Biochemist: The target is a PerC family transcriptional regulator from Enterobacter, possibly a single domain of it.

Target sequence: MVIIPDVMHDPVALKLESAKFWRRAATRWLYVLNRCHNKEQQEAIRRRRDFCIKMSKEKNSTDNLMHYI

Starting minibinder: NLAKERARKMLEFAEGIPDYDILVDAQDFILKLIFSGIVSENSEKGKELMKIYQELEKVLEKYEDKGKSFRLSKKKKRELLKKFFDAAFSVFN

Modelled complex:
């Protein structure tokens, strides 16, 4: 169960995550981070971005294997 | 003459990268310049870079919304990337 704080509700980033555009979502979270002034929210955004970056590396590895079809 | 050749090689390198990936990389680079403080978002250069960021956003949204039915023409890709490279490299003079 993932709990997302209200201030972390960026519709663009969440849509990108749900569609598995992980690199783009990570970039969008950096955009959100640049406009965030609350340190607790900044830390939450950084963790969310790090998660997206991790997922992008796992997706890229899987996509590379799929090219052998 | 030399500058034209270097610009052509830079664009040829970018053409070897999938369109979606290179456009995302360009967006990410812009945001890192601003987040790191190398470029102030309120400066003339920062405003120029954020305008290019928004142009990239519009194209990326088309890929994300339309999937396989959308492909950026080679000419438009080259024009957009040239605008990005010119603006980004001018930061470092």
């Amino acid at each position: 169960m993932v709990i997302i704080p209200d201030v972390m509700h960026d519709p663009v980033a969440l849509k990108l995550e749900s569609a598995k555009f992980w690199r783009r979502a990570a970039t969008r979270w950096l955009y959100v981070l640049n406009r965030c002034h609350n340190k607790e929210q900044q830390e939450a955004i950084r963790r969310r971005r790090d998660f997206c970056i991790k997922m992008s590396k796992e997706k890229n590895s899987t996509d590379n294997l799929m090219h052998y079809i | 003459n030399l500058a034209k050749e270097r610009a052509r090689k830079m664009l040829e390198f970018a053409e070897g990268i999938p369109d979606y990936d290179i456009l995302v990389d360009a967006q990410d680079f812009i945001l890192k310049l601003i987040f790191s403080g190398i470029v102030s978002e309120n400066s003339e250069k920062g405003k120029e870079l954020m305008k290019i960021y928004q142009e990239l956003e519009k194209v990326l949204e088309k890929y994300e919304d339309k999937g396989k039915s959308f492909r950026l023409s080679k000419k438009k890709k080259r024009e957009l990337l040239k605008k990005f490279f010119d603006a980004a490299f001018s930061v470092f003079n």

Structural biologist: Every structure and outcome here is predicted by computer, with nothing measured in a lab.

Biochemist: The first round changes the binder's F35->N. That helix 2 phenylalanine lies against the target's L30, L33 and N34. True or false: predicted binding weakens.

Structural biologist: False, it strengthens, and this becomes the parent. The asparagine still touches target L30 and adds a hydrogen bond to target N34, whose amide probably suits a polar partner.

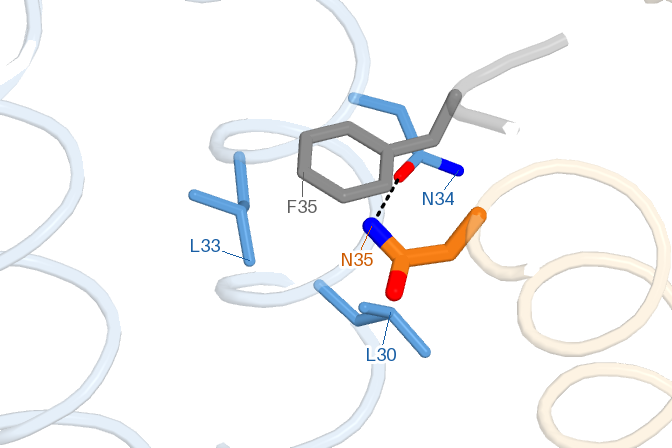
F35->N beside target L30, L33 and N34, with the old side chain gray, the new one orange and target residues blue. Here and below, any dashes link polar atoms that lie close in one sampled model; some don't hold up in repeat predictions, and the text doesn't count them.

Biochemist: Next come F13->L, Q54->I and E57->R. In that order, the old residues touch target Y68, graze Y31 and form a salt bridge with R24. Is this a predicted improvement?

Structural biologist: No, a big step backward, with no reliable placement on the target. I suspect repulsion between the new arginine and target R24, though the changes aren't separated.

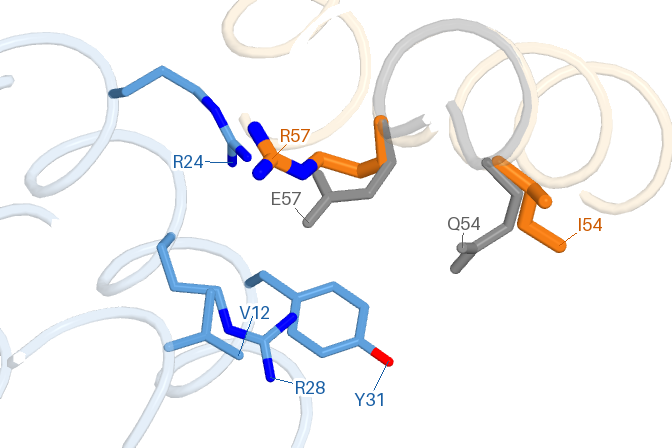
E57->R and Q54->I overlaid on the parent's pose, near target R24, R28 and Y31.

Biochemist: Binder D25 pairs with target R23 and touches L65. How would you describe the predicted impact of D25->L?

Structural biologist: Negligible, most likely, so the parent stays. Leucine makes no lasting contact, and binder D21 also loses its salt bridge to target R23. Those pairings seem dispensable here.

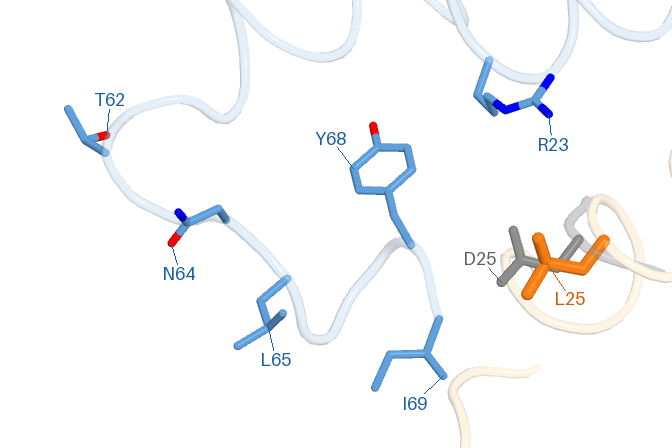
D25->L near target R23, L65 and Y68.

Biochemist: Consider Q27->E with E64->D. Binder Q27 brushes target R24 and T27, while E64 rests on L16, F21 and R24, pairing with that arginine. Is predicted binding raised, lowered or preserved?

Structural biologist: Lowered, so neither is kept. Both new acids form salt bridges with target R24, but the shorter D64 misses target L16, and binder Y20 and D65 lose hold of target F21 and K15. Those losses may outweigh the gain in this combination.

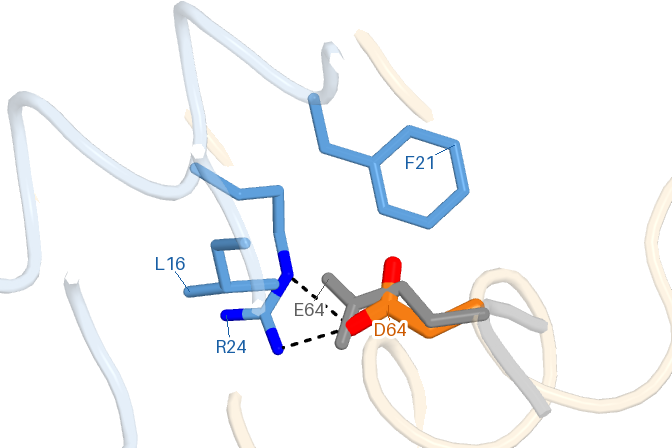
E64->D beside target L16, F21 and R24.

Biochemist: Now A3->Q, Q27->E and K32->T. Binder A3 has no regular contact, Q27 skims target R24 and T27, and K32 touches target M66 and sits near R49. Would this variant be preferred over the parent?

Structural biologist: Yes, it is predicted to bind better, and all three carry forward. Binder E27 pairs with target R24 and leans on T27. Binder T32 only grazes target L30, and Q3 stays clear. Adding an acid and removing a lysine plausibly suits this arginine-rich face, but no single change can take the credit.

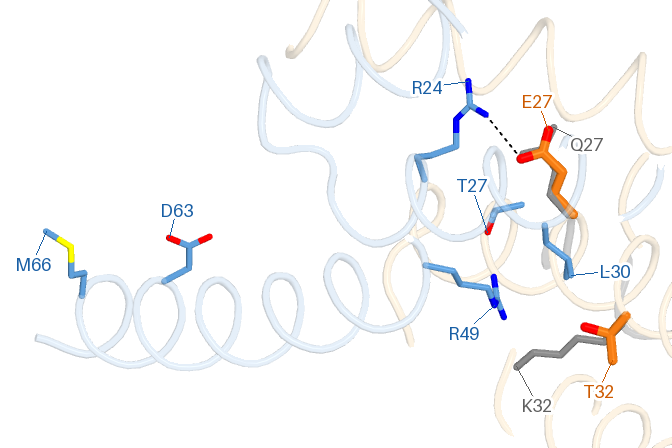
K32->T and Q27->E near target R24, T27, L30 and R49.

Biochemist: Binder D21 just reaches target R23, while E41, in a loop, and E57 form salt bridges with target R35 and R24. Do D21->Q, E41->I and E57->L together help or hurt?

Structural biologist: They hurt badly in the prediction, leaving no trustworthy complex. Stripping three acids from opposite the target's arginines probably costs too much attraction.

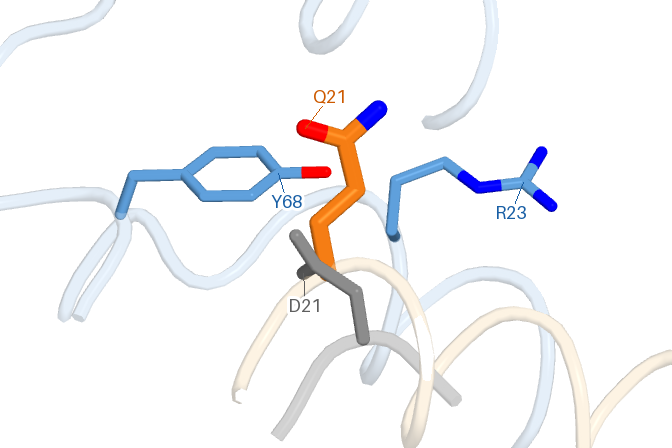
D21->Q near target R23 and Y68.

Biochemist: Then D21->N, E57->M and E64->A. Binder D21 grazes target R23, E57 and E64 both pair with target R24, and E64 also touches F21. True or false: predicted binding weakens.

Structural biologist: True, greatly, and the binder shifts position. Its N21 now brushes target N64, M57 meets target V12, and A64 has no stable partner. The acids around target R24 may be what holds the binder in register.

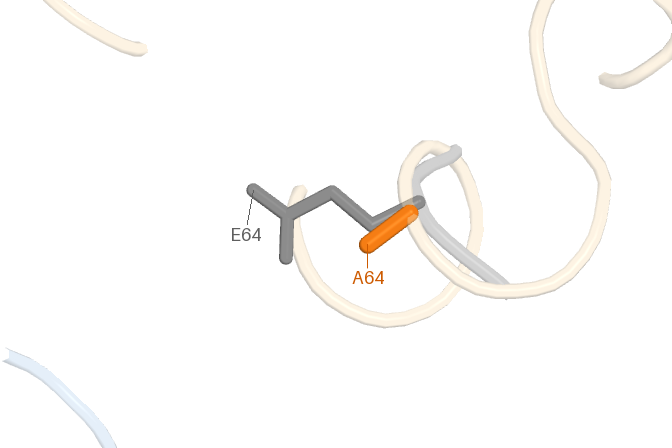
E64->A with the old binder overlaid on the new pose, and no target residue close enough to show.

Biochemist: Binder L31 nestles against target T27, L30 and Y31, with a backbone hydrogen bond to N34, and binder L60 lies along target R24. Does L31->F with L60->M improve on the parent?

Structural biologist: No, it is predicted to be far worse, with no credible docking. The ring may not fit leucine's space, though the methionine could contribute.

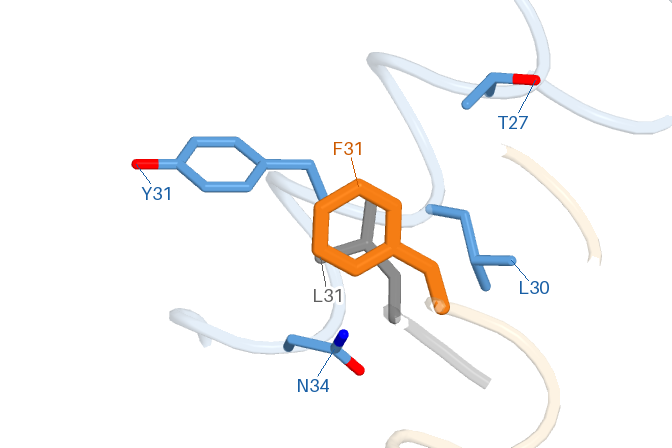
L31->F among target T27, L30, Y31 and N34.

Biochemist: What is the predicted impact of D21->Q, N35->F and E41->W? Binder D21 skims target R23, N35 touches target L30 and hydrogen-bonds to N34, and E41 pairs with target R35.

Structural biologist: Strongly negative, most likely; the binder finds no convincing position. The starting design docks with phenylalanine at 35, so losing the acids probably adds to the damage.

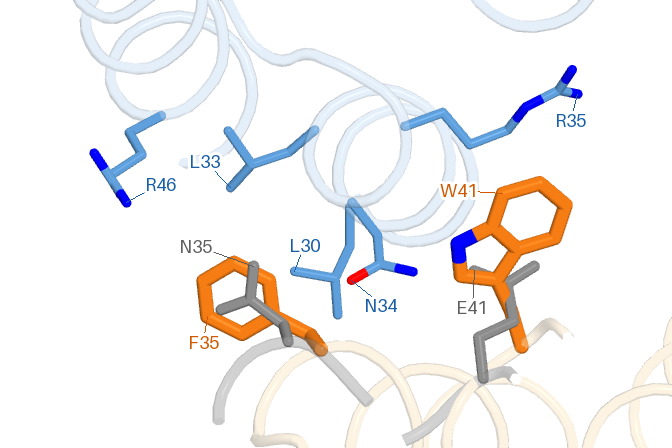
N35->F and E41->W near target L30, L33, N34 and R35.

Biochemist: Consider V24->I with E64->D. Binder V24 sits against target R23 and R24, and E64 touches target F21 and pairs with R24. Does predicted binding rise, fall or hold?

Structural biologist: It rises, making this the parent. Both new residues keep those partners. Isoleucine may cover the arginines' hydrocarbon stems more fully, but the contacts don't explain the gain. E64->D also appears in the weaker fourth-round variant, so its surroundings seem to matter.

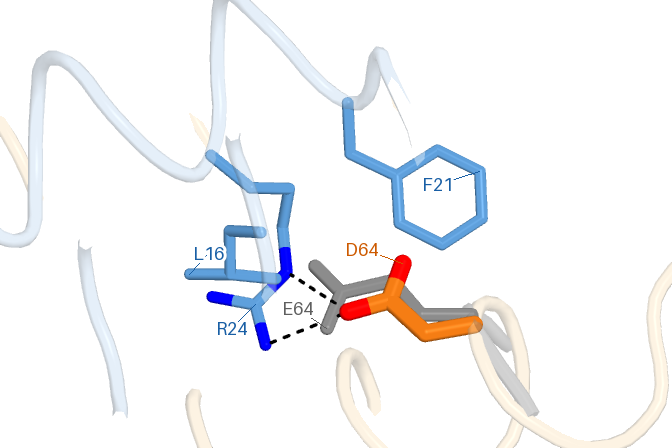
E64->D next to target L16, F21 and R24.

Biochemist: Next are P18->T and I34->N. The binder's loop proline makes no consistent contact, and its I34 only brushes target N34. Would this variant be preferred?

Structural biologist: No, the parent is predicted to bind far better, and the variant has no dependable pose. Such sparse contacts don't account for that; the changes might disturb the binder's own fold.

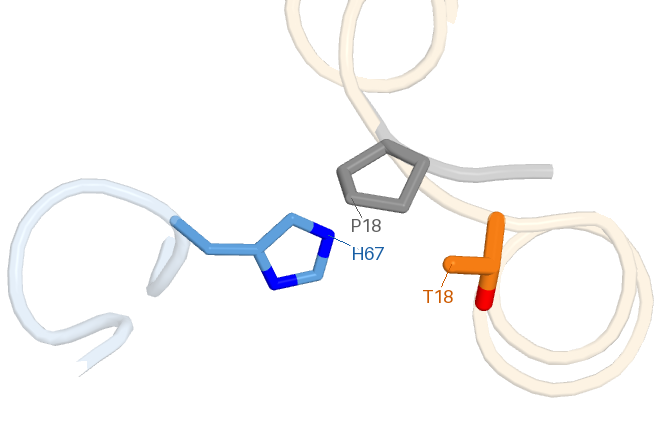
P18->T overlaid on the parent's pose, near target H67.

Biochemist: Binder L11, in helix 1, has no regular target partner. Does L11->K help or hurt?

Structural biologist: Neither, by prediction, and the parent stays. The lysine also stays clear, presumably too far away for its charge to matter.

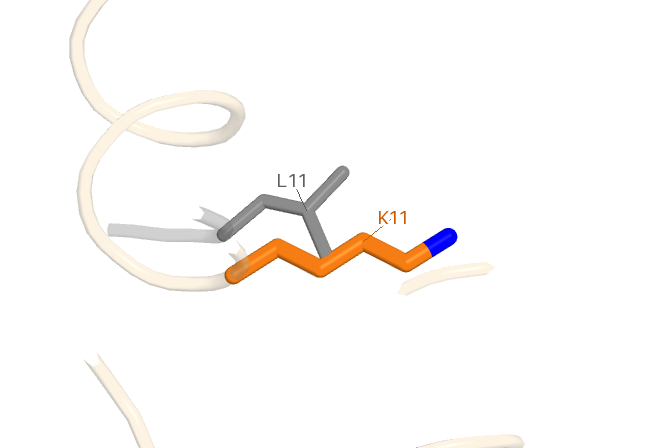
L11->K, with no target residue near enough to show.

Biochemist: Now A7->L, L11->K and F13->G, all at helix 1 positions without lasting target contact. True or false: predicted binding weakens.

Structural biologist: False, it barely shifts, and none is kept. The replacements don't engage the target either, suggesting these positions contribute little to this interface.

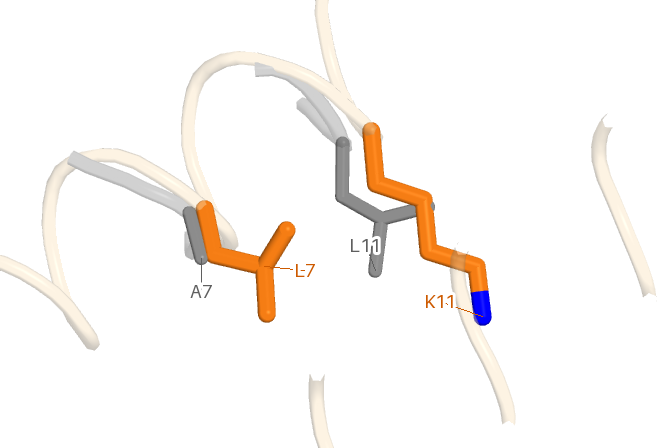
A7->L and L11->K, with no target residue within drawing range.

Biochemist: Binder L31 meets target T27, L30, Y31 and N34, and E41 pairs with target R35. Is L31->I with E41->L an improvement?

Structural biologist: No, a large predicted setback, without a reliable complex. Isoleucine branches nearer the backbone and may fit poorly, while leucine at 41 cannot form a salt bridge. Either could be responsible.

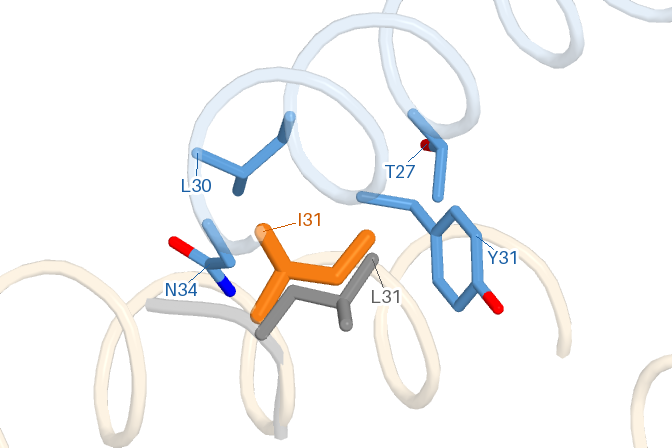
L31->I overlaid on the parent's pose, among target T27, L30, Y31 and N34.

Biochemist: How would you describe L31->M, N35->H and E41->Q together? Binder L31 sits on target T27, L30 and Y31, N35 hydrogen-bonds to target N34, and E41 pairs with target R35.

Structural biologist: Very negative for predicted binding. Methionine keeps target L30 and Y31 but misses T27. Histidine touches target L30 and L33 without the hydrogen bond, and glutamine only grazes target N34 and R35. Several modest losses probably add up.

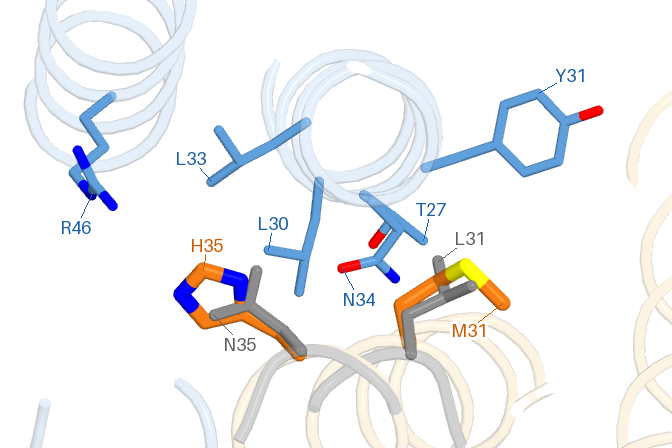
L31->M and N35->H near target T27, L30, Y31, L33 and N34.

Biochemist: Consider D25->E, L31->V and E41->K. Binder D25 and E41 pair with target R23 and R35, and L31 lies against target T27, L30 and Y31. What happens to predicted binding?

Structural biologist: It drops sharply, and no believable pose emerges. Valine may underfill the site, and lysine would face target R35 with a like charge. Position 25 is a less likely culprit, having tolerated leucine earlier.

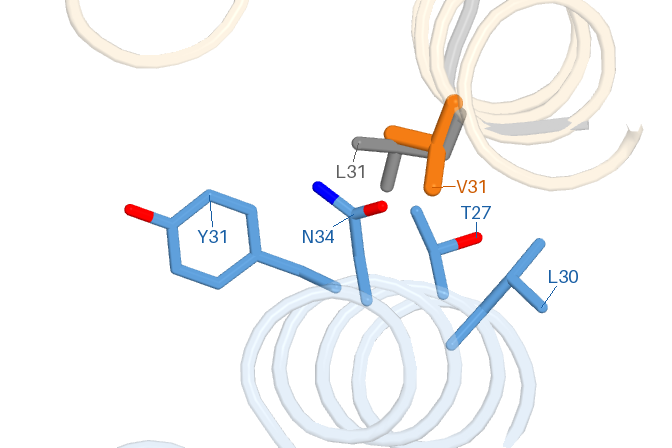
L31->V among target T27, L30, Y31 and N34.

Biochemist: Take L31->N alone, replacing the leucine cradled by target T27, L30 and Y31. Would that be preferred?

Structural biologist: No, the parent is expected to bind far better. Asparagine still touches target L30 and Y31 and even hydrogen-bonds to the backbone of T27, but the binder shifts. With the change isolated, I infer that this bond cannot replace leucine's nonpolar fit.

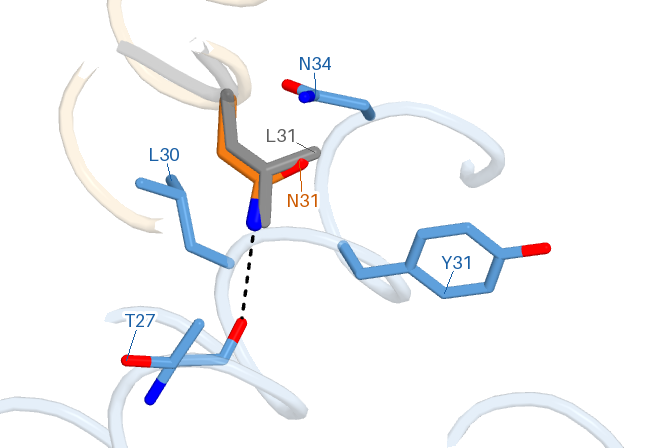
L31->N beside target T27, L30, Y31 and N34.

Biochemist: Binder I24 rests on target R23 and R24, and D64 touches target F21 and pairs with R24. Does I24->D with D64->W help or hurt?

Structural biologist: It hurts predicted binding severely, with no reliable docking. Aspartate gives up nonpolar cover for the arginine stems, and tryptophan swaps a salt bridge for bulk. Both may matter.

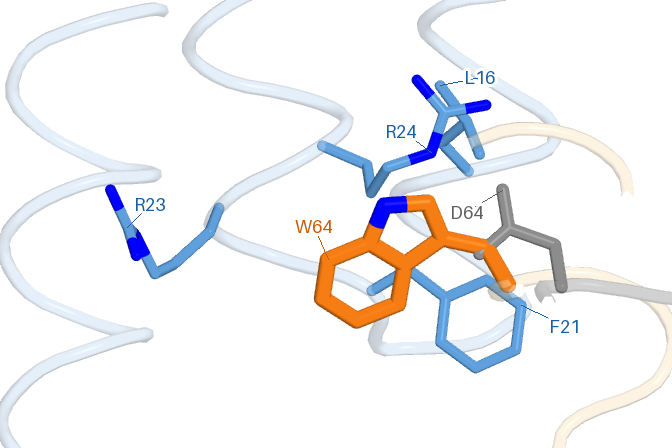
D64->W overlaid on the parent's pose, near target L16, F21, R23 and R24.

Biochemist: Which design comes out best overall?

Structural biologist: The tenth-round variant, carrying A3->Q, V24->I, Q27->E, K32->T, F35->N and E64->D. Its interface is confidently modelled, and it is predicted to bind far better than the start.

Final sequence: NLQKERARKMLEFAEGIPDYDILIDAEDFILTLINSGIVSENSEKGKELMKIYQELEKVLEKYDDKGKSFRLSKKKKRELLKKFFDAAFSVFN

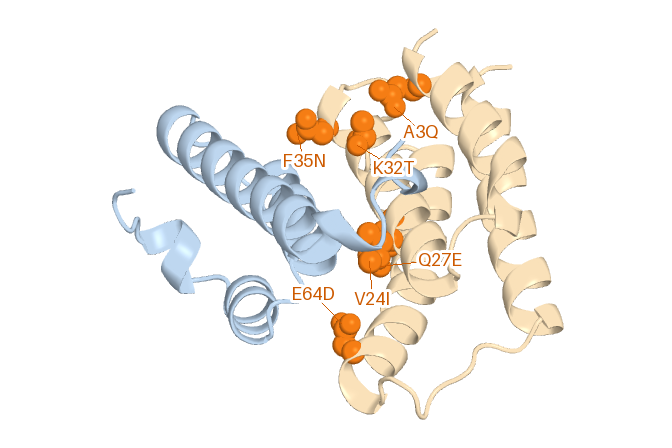
The final complex, with the target pale blue, the binder pale orange and side chains that differ from the start as orange spheres.

Biochemist: What does this target want from a binder?

Structural biologist: The predictions favor a nonpolar center flanked by acids, presented by helices 2 and 3. The clearest single-change evidence supports leucine at binder 31, against target T27, L30 and Y31, and asparagine at 35, hydrogen-bonded to target N34. Binder M50 and Y53 also lie against target Y31, though neither is varied.

Target R24 is met by binder acids at 27, 57 and 64, with Y20, I24 and L60 packed against it. Binder E41 pairs with target R35, and D28 with R49. Binder D21 and D25 pair with target R23, although D25 appears replaceable, as do the helix 1 positions 7, 11 and 13.

The predictions argue against replacing binder L31, placing positive charge opposite the target's arginines, removing the acids at 41, 57 or 64, or changing P18 and I34 together. Apart from L31->N, those warnings rest on combined changes, so each position's share remains uncertain.